# Minibinder variants against Wuchereria bancrofti cuticular glutathione peroxidase

This site on the cuticular glutathione peroxidase of Wuchereria bancrofti mixes tyrosine rings and small nonpolar residues with charged and amide side chains, spread over loops and helices. A binder has to cover the nonpolar surface while leaving the polar groups either a partner or access to water. Here the binder is a helical protein of 87 residues. None of these designs has been made or assayed, and all structures and outcomes are predictions.

Target sequence: QLGPKIGKQFLKPKQCEITNQTVYDFHAQMLNGAQRSLTEYRNKVLLIVNVATYCAYTMQYRDFNPILGSNSNGTLNILGFPCNQFYLQEPAENHELLNGLKYVRPGHGWEPHKNMHIFGKLEVNGENDHPLYKFLKERCPPTVPVIGKRHQLIYDPIGTNDVIWNFEKFLVDKKGRPRYRFHPENWVQGTAVKPYIDELEREI

Starting binder: MSKEEKVLKELEENKDSLNGKDLEKKLKELYKIGQKELPDNADELKERFDFSLSKVKKKGGTDLDEAYSIVKLFAYYVIVMIEEAKR

Here is the predicted structure of the unmutated complex.
């Protein structure tokens, strides 16, 4: 279950509209329940990803650690936000999530790189979407013109700028401003995103 | 509701009353379902089952909260893999 497919639209991300507001205005709950301010990620290029353990795209977790490792001279940090709104593919509770990744999918003992930060579950769409995701969707146009099948979308109301499925990504510059939005298929083991990461790493 | 989804529902509804033998029984039921429905994943299914069973039958006393969580994660695995096999 992969949501709306675009196949050939991974060629370019959508560019975001820059404003004075940044991701640093927000906090999110960590897996242990504590709140974390995104100011802790100042001066870093951020890849923000809504994630799920039981999705076909979950194999993208296997790419996150190598991408972070190859960015050892840069600032890249990946912020993973588990979300159960796409076909209920993140059913586990916060205290179960890391074990699911380690032992089930991707499995094989997977553990996050020190610069991969997995947060507590949140909602990215619907009436109770998290303020961070409300902000990201307001700044960055949707990657496809089609919203997925209603029965696969576990939220209401449906918005035209909604995150369309698991593993959609927002790339944020070192000043906390969203710059690019990537469809889940716009990935190719990270090679689709890397030139944009490098661009943002070269900025002040 | 599928057999595997019913097992997950029973796990959740009876969380506070399940003991180690109950968890072992549910885990073996899920494994049997997976063996029938996922023949192409037999090695992976067995690996995950053996790990989960080791947590349920831990010598020196089972940590029931940990065992419950691991059996529940195994149920999610079986459910998702069966759904993917139908595509």

Every change is in the binder, and each variant is built on and compared with the current lead, initially the starting design.

## 1. L73->N + Y76->F

L73->N + Y76->F is computed to be favorable and becomes the current lead. The starting binder has no reliable placement on the target, whereas this variant docks through helix 4. Binder N73 hydrogen bonds to target Y54 and the E96 backbone and lies against G100, while binder F76 rests on target Y54, P91 and A92. Leucine may fit poorly near that backbone, but the effects of the two changes cannot be separated.

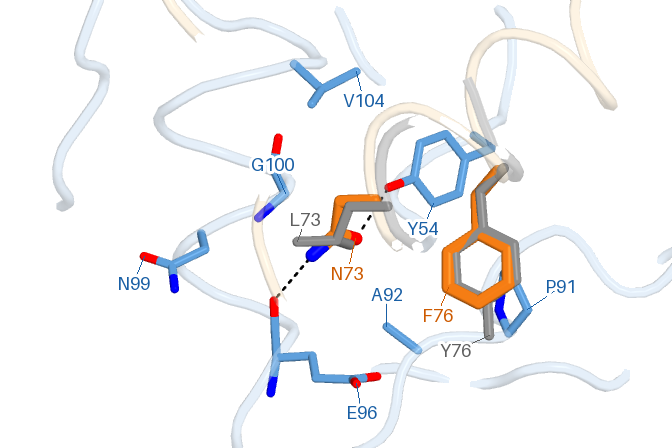
L73->N + Y76->F, with old side chains in gray, new ones in orange, and target residues including Y54, P91, E96 and G100 in blue. Each close-up shows one of several predicted models, with close polar atoms joined by dashes; a bond that most other predictions lack is treated as absent in the text.

## 2. E47->Y + Y77->T

This pair is computed to be strongly unfavorable. In the current lead, binder E47 hydrogen bonds to target H108, and binder Y77 lies across target Y54 and V104. With both replaced, the binder has no dependable docking position. Threonine is probably too short to replace the ring, though the change at 47 could also be responsible.

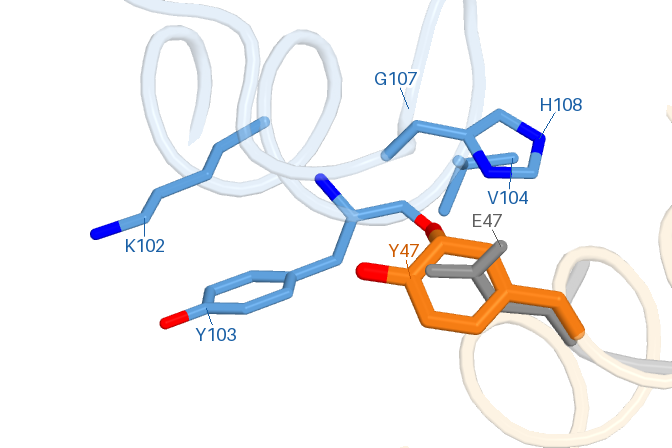
E47->Y near target Y103, V104 and H108, with the old binder superimposed on the new pose.

## 3. N73->Y + Y77->M

The computed effect of N73->Y + Y77->M is strongly unfavorable. Binder N73's hydrogen bonds and Y77's packing give way to no well-defined complex. Tyrosine may crowd the space beside target G100, and methionine may be a poor substitute for a flat ring against target Y54 and V104.

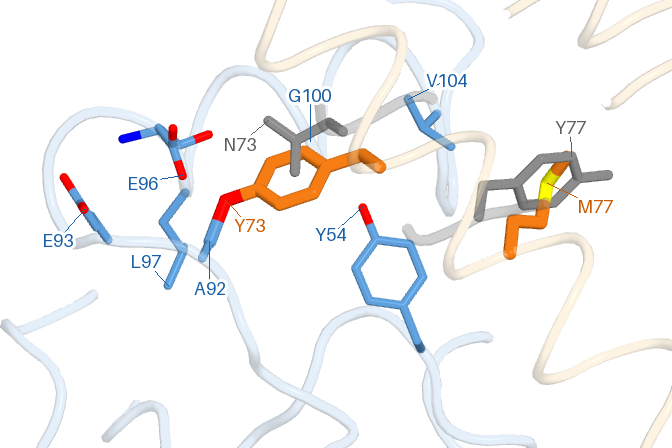
N73->Y + Y77->M beside target Y54, E96, G100 and V104.

## 4. N73->S + F76->K

Together these changes are computed to be unfavorable, so the current lead stands. Binder S73 keeps the backbone hydrogen bond to target Y54 but drops asparagine's other contacts. Binder K76 gives up phenylalanine's contact with target A92, adding a hydrogen bond to the P91 backbone and a salt bridge with E96. These polar gains may not repay the cost of laying a charge on a largely nonpolar patch.

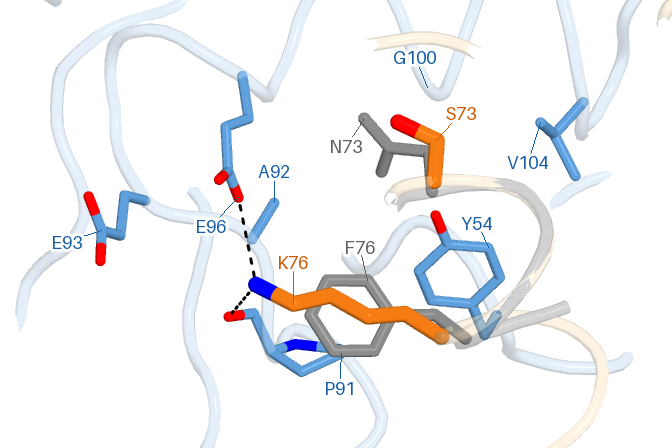
N73->S + F76->K with target Y54, P91, A92 and E96.

## 5. S52->N + N73->A

S52->N + N73->A is computed to be favorable, and both changes carry forward. Binder N52 settles against target Y103, which serine only grazed, and binder R87 gains contact with target H151. Binder A73 retains just the backbone hydrogen bond to target Y54, suggesting that asparagine's side-chain bonds are dispensable. Serine kept that same bond, so lysine is the likelier liability in variant 4.

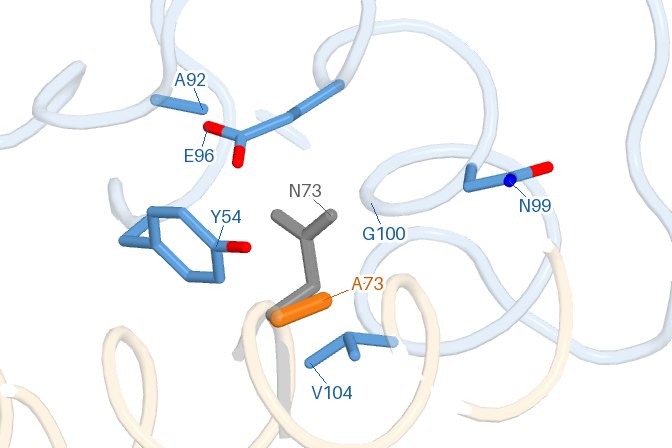
N73->A facing target Y54, E96 and G100.

## 6. F76->Y + R87->Q

A favorable computed result makes F76->Y + R87->Q the current lead. Binder Y76 preserves the ring packing on target Y54, P91 and A92 and adds a hydrogen bond to E96. Binder Q87, like arginine, hydrogen bonds to target H151, and it now also bonds to target Y87 and touches L2. Either change could supply the gain. The return of the starting tyrosine suggests that L73 was the main obstacle at the outset.

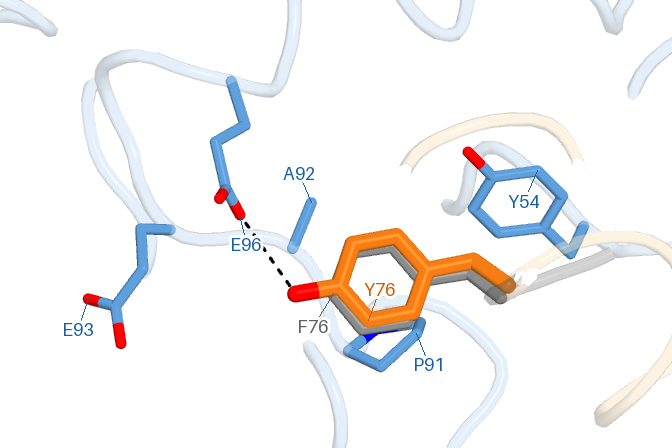
F76->Y against target Y54, P91, A92 and E96.

## 7. E44->Q + R48->N

These changes are computed to be about neutral and are not kept. Binder Q44 loses glutamate's salt bridge with target R105. Binder N48 stays on target V104, giving up arginine's hydrogen bonds to P106 and H108 but also removing a positive charge near target R62. Lost attraction and relieved repulsion may roughly cancel.

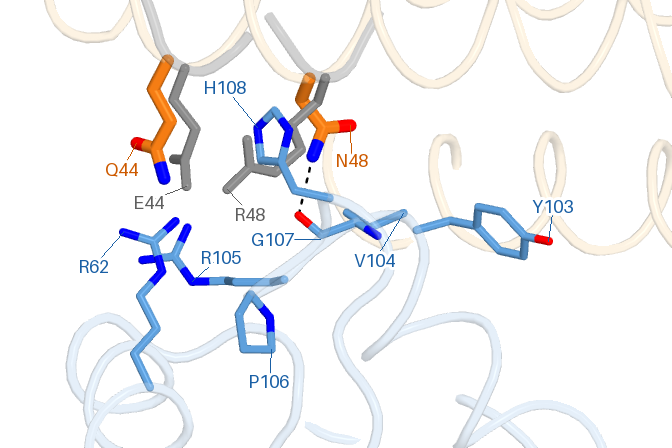
E44->Q + R48->N near target R62, V104, R105 and H108.

## 8. R48->I

On its own, R48->I is computed to be favorable and joins the current lead. Isoleucine keeps the contact with target V104 while shedding all of arginine's hydrogen bonds and its charge near target R62. Elsewhere, binder M81 meets target Y54, and binder E84 and Q87 leave target L2. A nonpolar side chain apparently suits the neighboring valine better than a cation that must sit close to another.

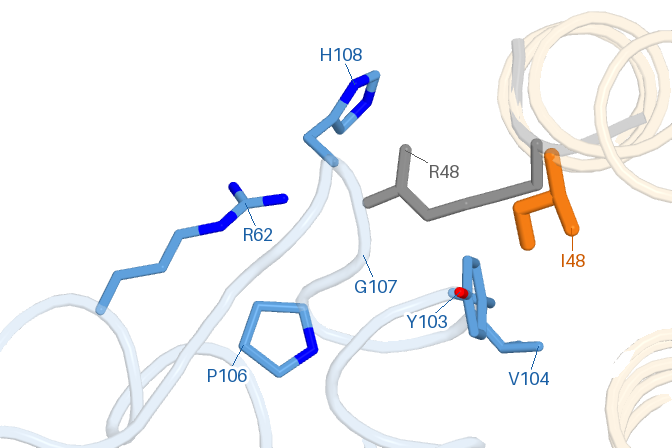
R48->I with target R62, V104, P106 and H108.

## 9. K55->M + K72->H

The computation finds little difference for K55->M + K72->H, and the current lead is unchanged. Binder M55 lies on target Y103 as lysine did. Binder H72 loses the salt bridge with target E96 and hardly reaches it, and binder N52 loses a hydrogen bond to the target Y103 backbone. The salt bridge may contribute little, or methionine may offset its loss.

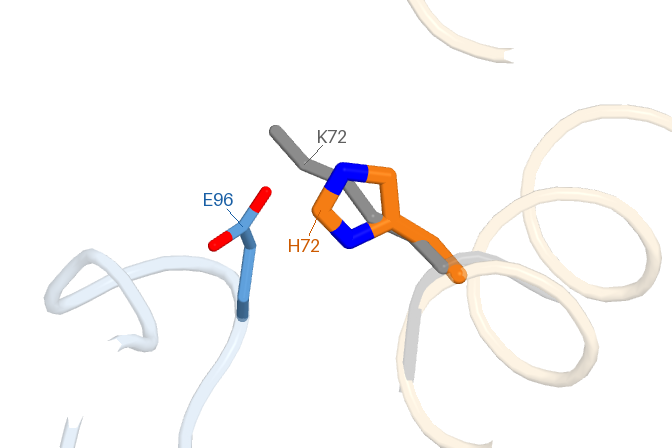
K72->H opposite target E96.

## 10. S69->Y + Y76->H

This variant is computed to be roughly equivalent to the current lead and is set aside. Binder Y69 trades serine's hydrogen bond to target N99 for one to H95, and leans on H95 and E96. Binder H76 reproduces tyrosine's packing and its bond to target E96, so a smaller polar ring seems acceptable. Binder N52 and E66 each lose an interaction with target Y103.

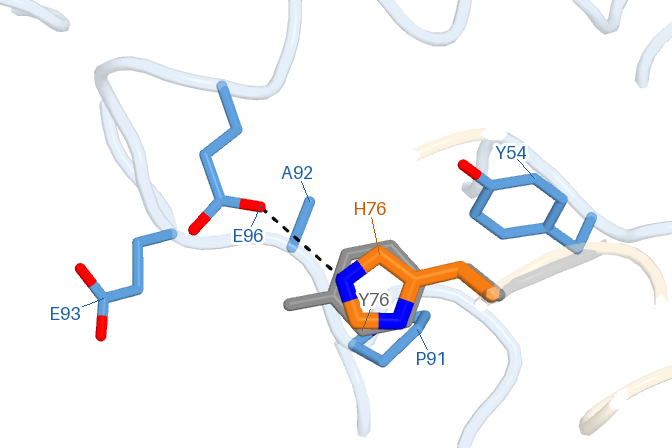
Y76->H beside target Y54, P91, A92 and E96.

## 11. K55->E + E84->I

K55->E + E84->I, computed to be favorable, becomes the current lead. Binder E55 rests on target Y103 just as lysine did. Binder I84 only brushes target Y87 and Q89, as glutamate did, and now also skims L2 and Y54. The contacts do not explain the gain.

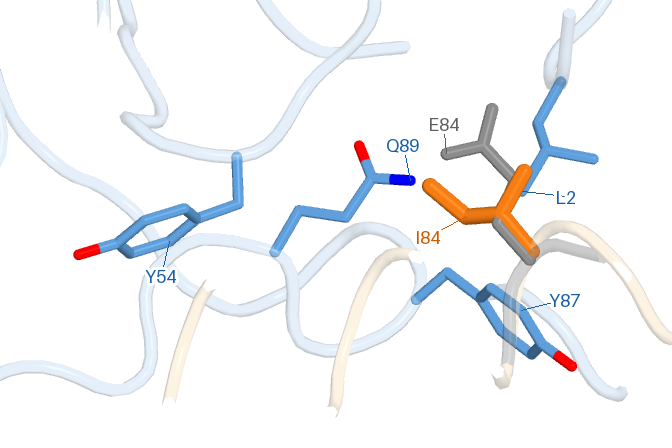
E84->I near target L2, Y54, Y87 and Q89.

## 12. Y76->W + I84->S

No clear difference is computed for this pair, and neither change is retained. Binder W76 covers target Y54, P91 and A92 without tyrosine's hydrogen bond to E96, suggesting that the ring matters more than that bond. Binder position 84 stays peripheral as serine, while binder Q87 loses its hydrogen bonds to target Y87 and H151.

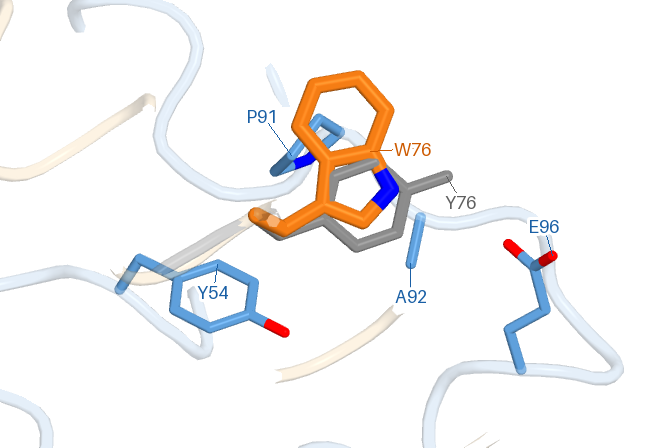
Y76->W over target Y54, P91, A92 and E96.

## 13. E44->D + S69->L

E44->D + S69->L is computed to be essentially neutral, leaving the current lead in place. The shorter binder D44 loses the salt bridge with target R105. Binder L69 replaces serine's hydrogen bond to target N99 with packing against E96 and N99, and binder Y77 gains contact with target R105. The exchanges may balance, or each may simply be minor.

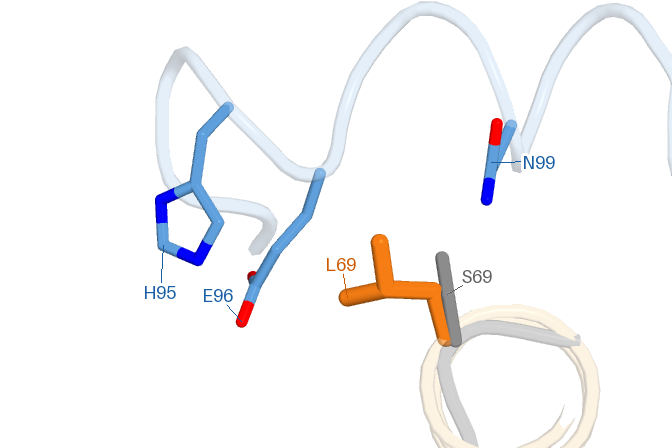
S69->L alongside target H95, E96 and N99.

## 14. A73->Y + Q87->M

This combination is computed to be strongly unfavorable and is dropped. Binder Y73 keeps the backbone bond to target Y54, adds a hydrogen bond to the E96 backbone, and presses against E96, N99 and G100. Binder M87 touches target Y87 and Q152 but lacks glutamine's hydrogen bonds. Variant 12 loses those bonds without a net penalty, which points to crowding at binder position 73 despite the added contacts.

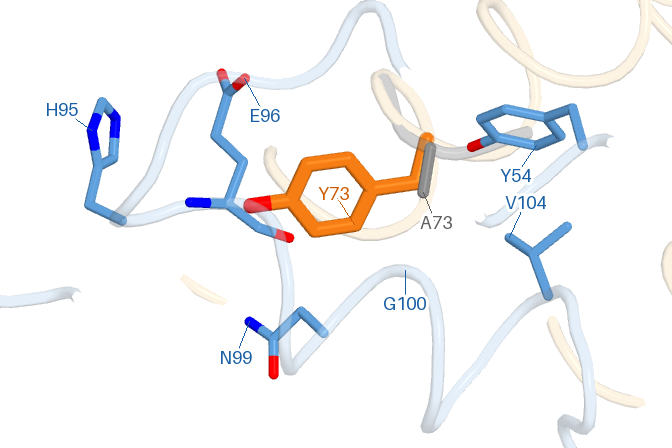
A73->Y against target Y54, E96, N99 and G100.

## The final design and what the target favors

The best design is variant 11, computed to be far more favorable than the start. It carries R48->I + S52->N + K55->E + L73->A + E84->I + R87->Q.

Final binder: MSKEEKVLKELEENKDSLNGKDLEKKLKELYKIGQKELPDNADELKEIFDFNLSEVKKKGGTDLDEAYSIVKAFAYYVIVMIEIAKQ

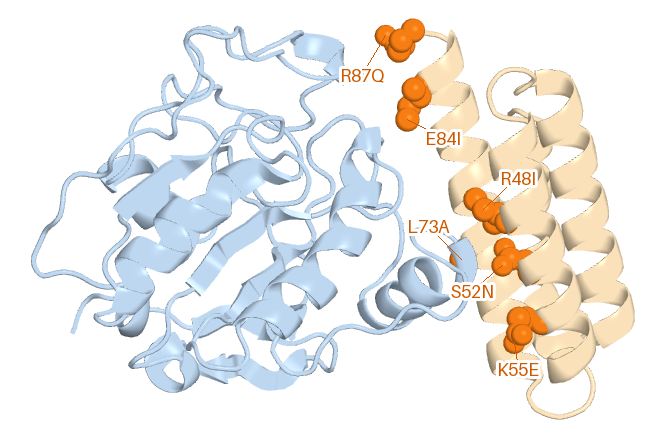
The whole final complex, with the target in pale blue, the binder in pale orange, and side chains that differ from the start as orange spheres.

The predictions favor an interface built around binder helix 4 and target Y54. Binder position 73 suits a small residue such as alanine, whose backbone supplies the hydrogen bond. Binder position 76 suits a ring over target Y54, P91 and A92, with tyrosine preferred only tentatively, since variants carrying histidine or tryptophan fare similarly. Binder Y77 and V80 extend that packing.

On helix 3, the predictions favor nonpolar I48 against target V104, the only change evaluated alone. Binder E47 and F51 engage target H108, while binder F51, E55, E66 and I70 surround target Y103. Polar contacts from binder positions 44, 69, 72 and 87 appear more replaceable.

The predictions argue against bulk at binder position 73, lysine at 76, and replacing Y77 or perhaps E47, although each of these warnings rests on paired changes. At this site, fit and charge environment appear to count for more than added contacts.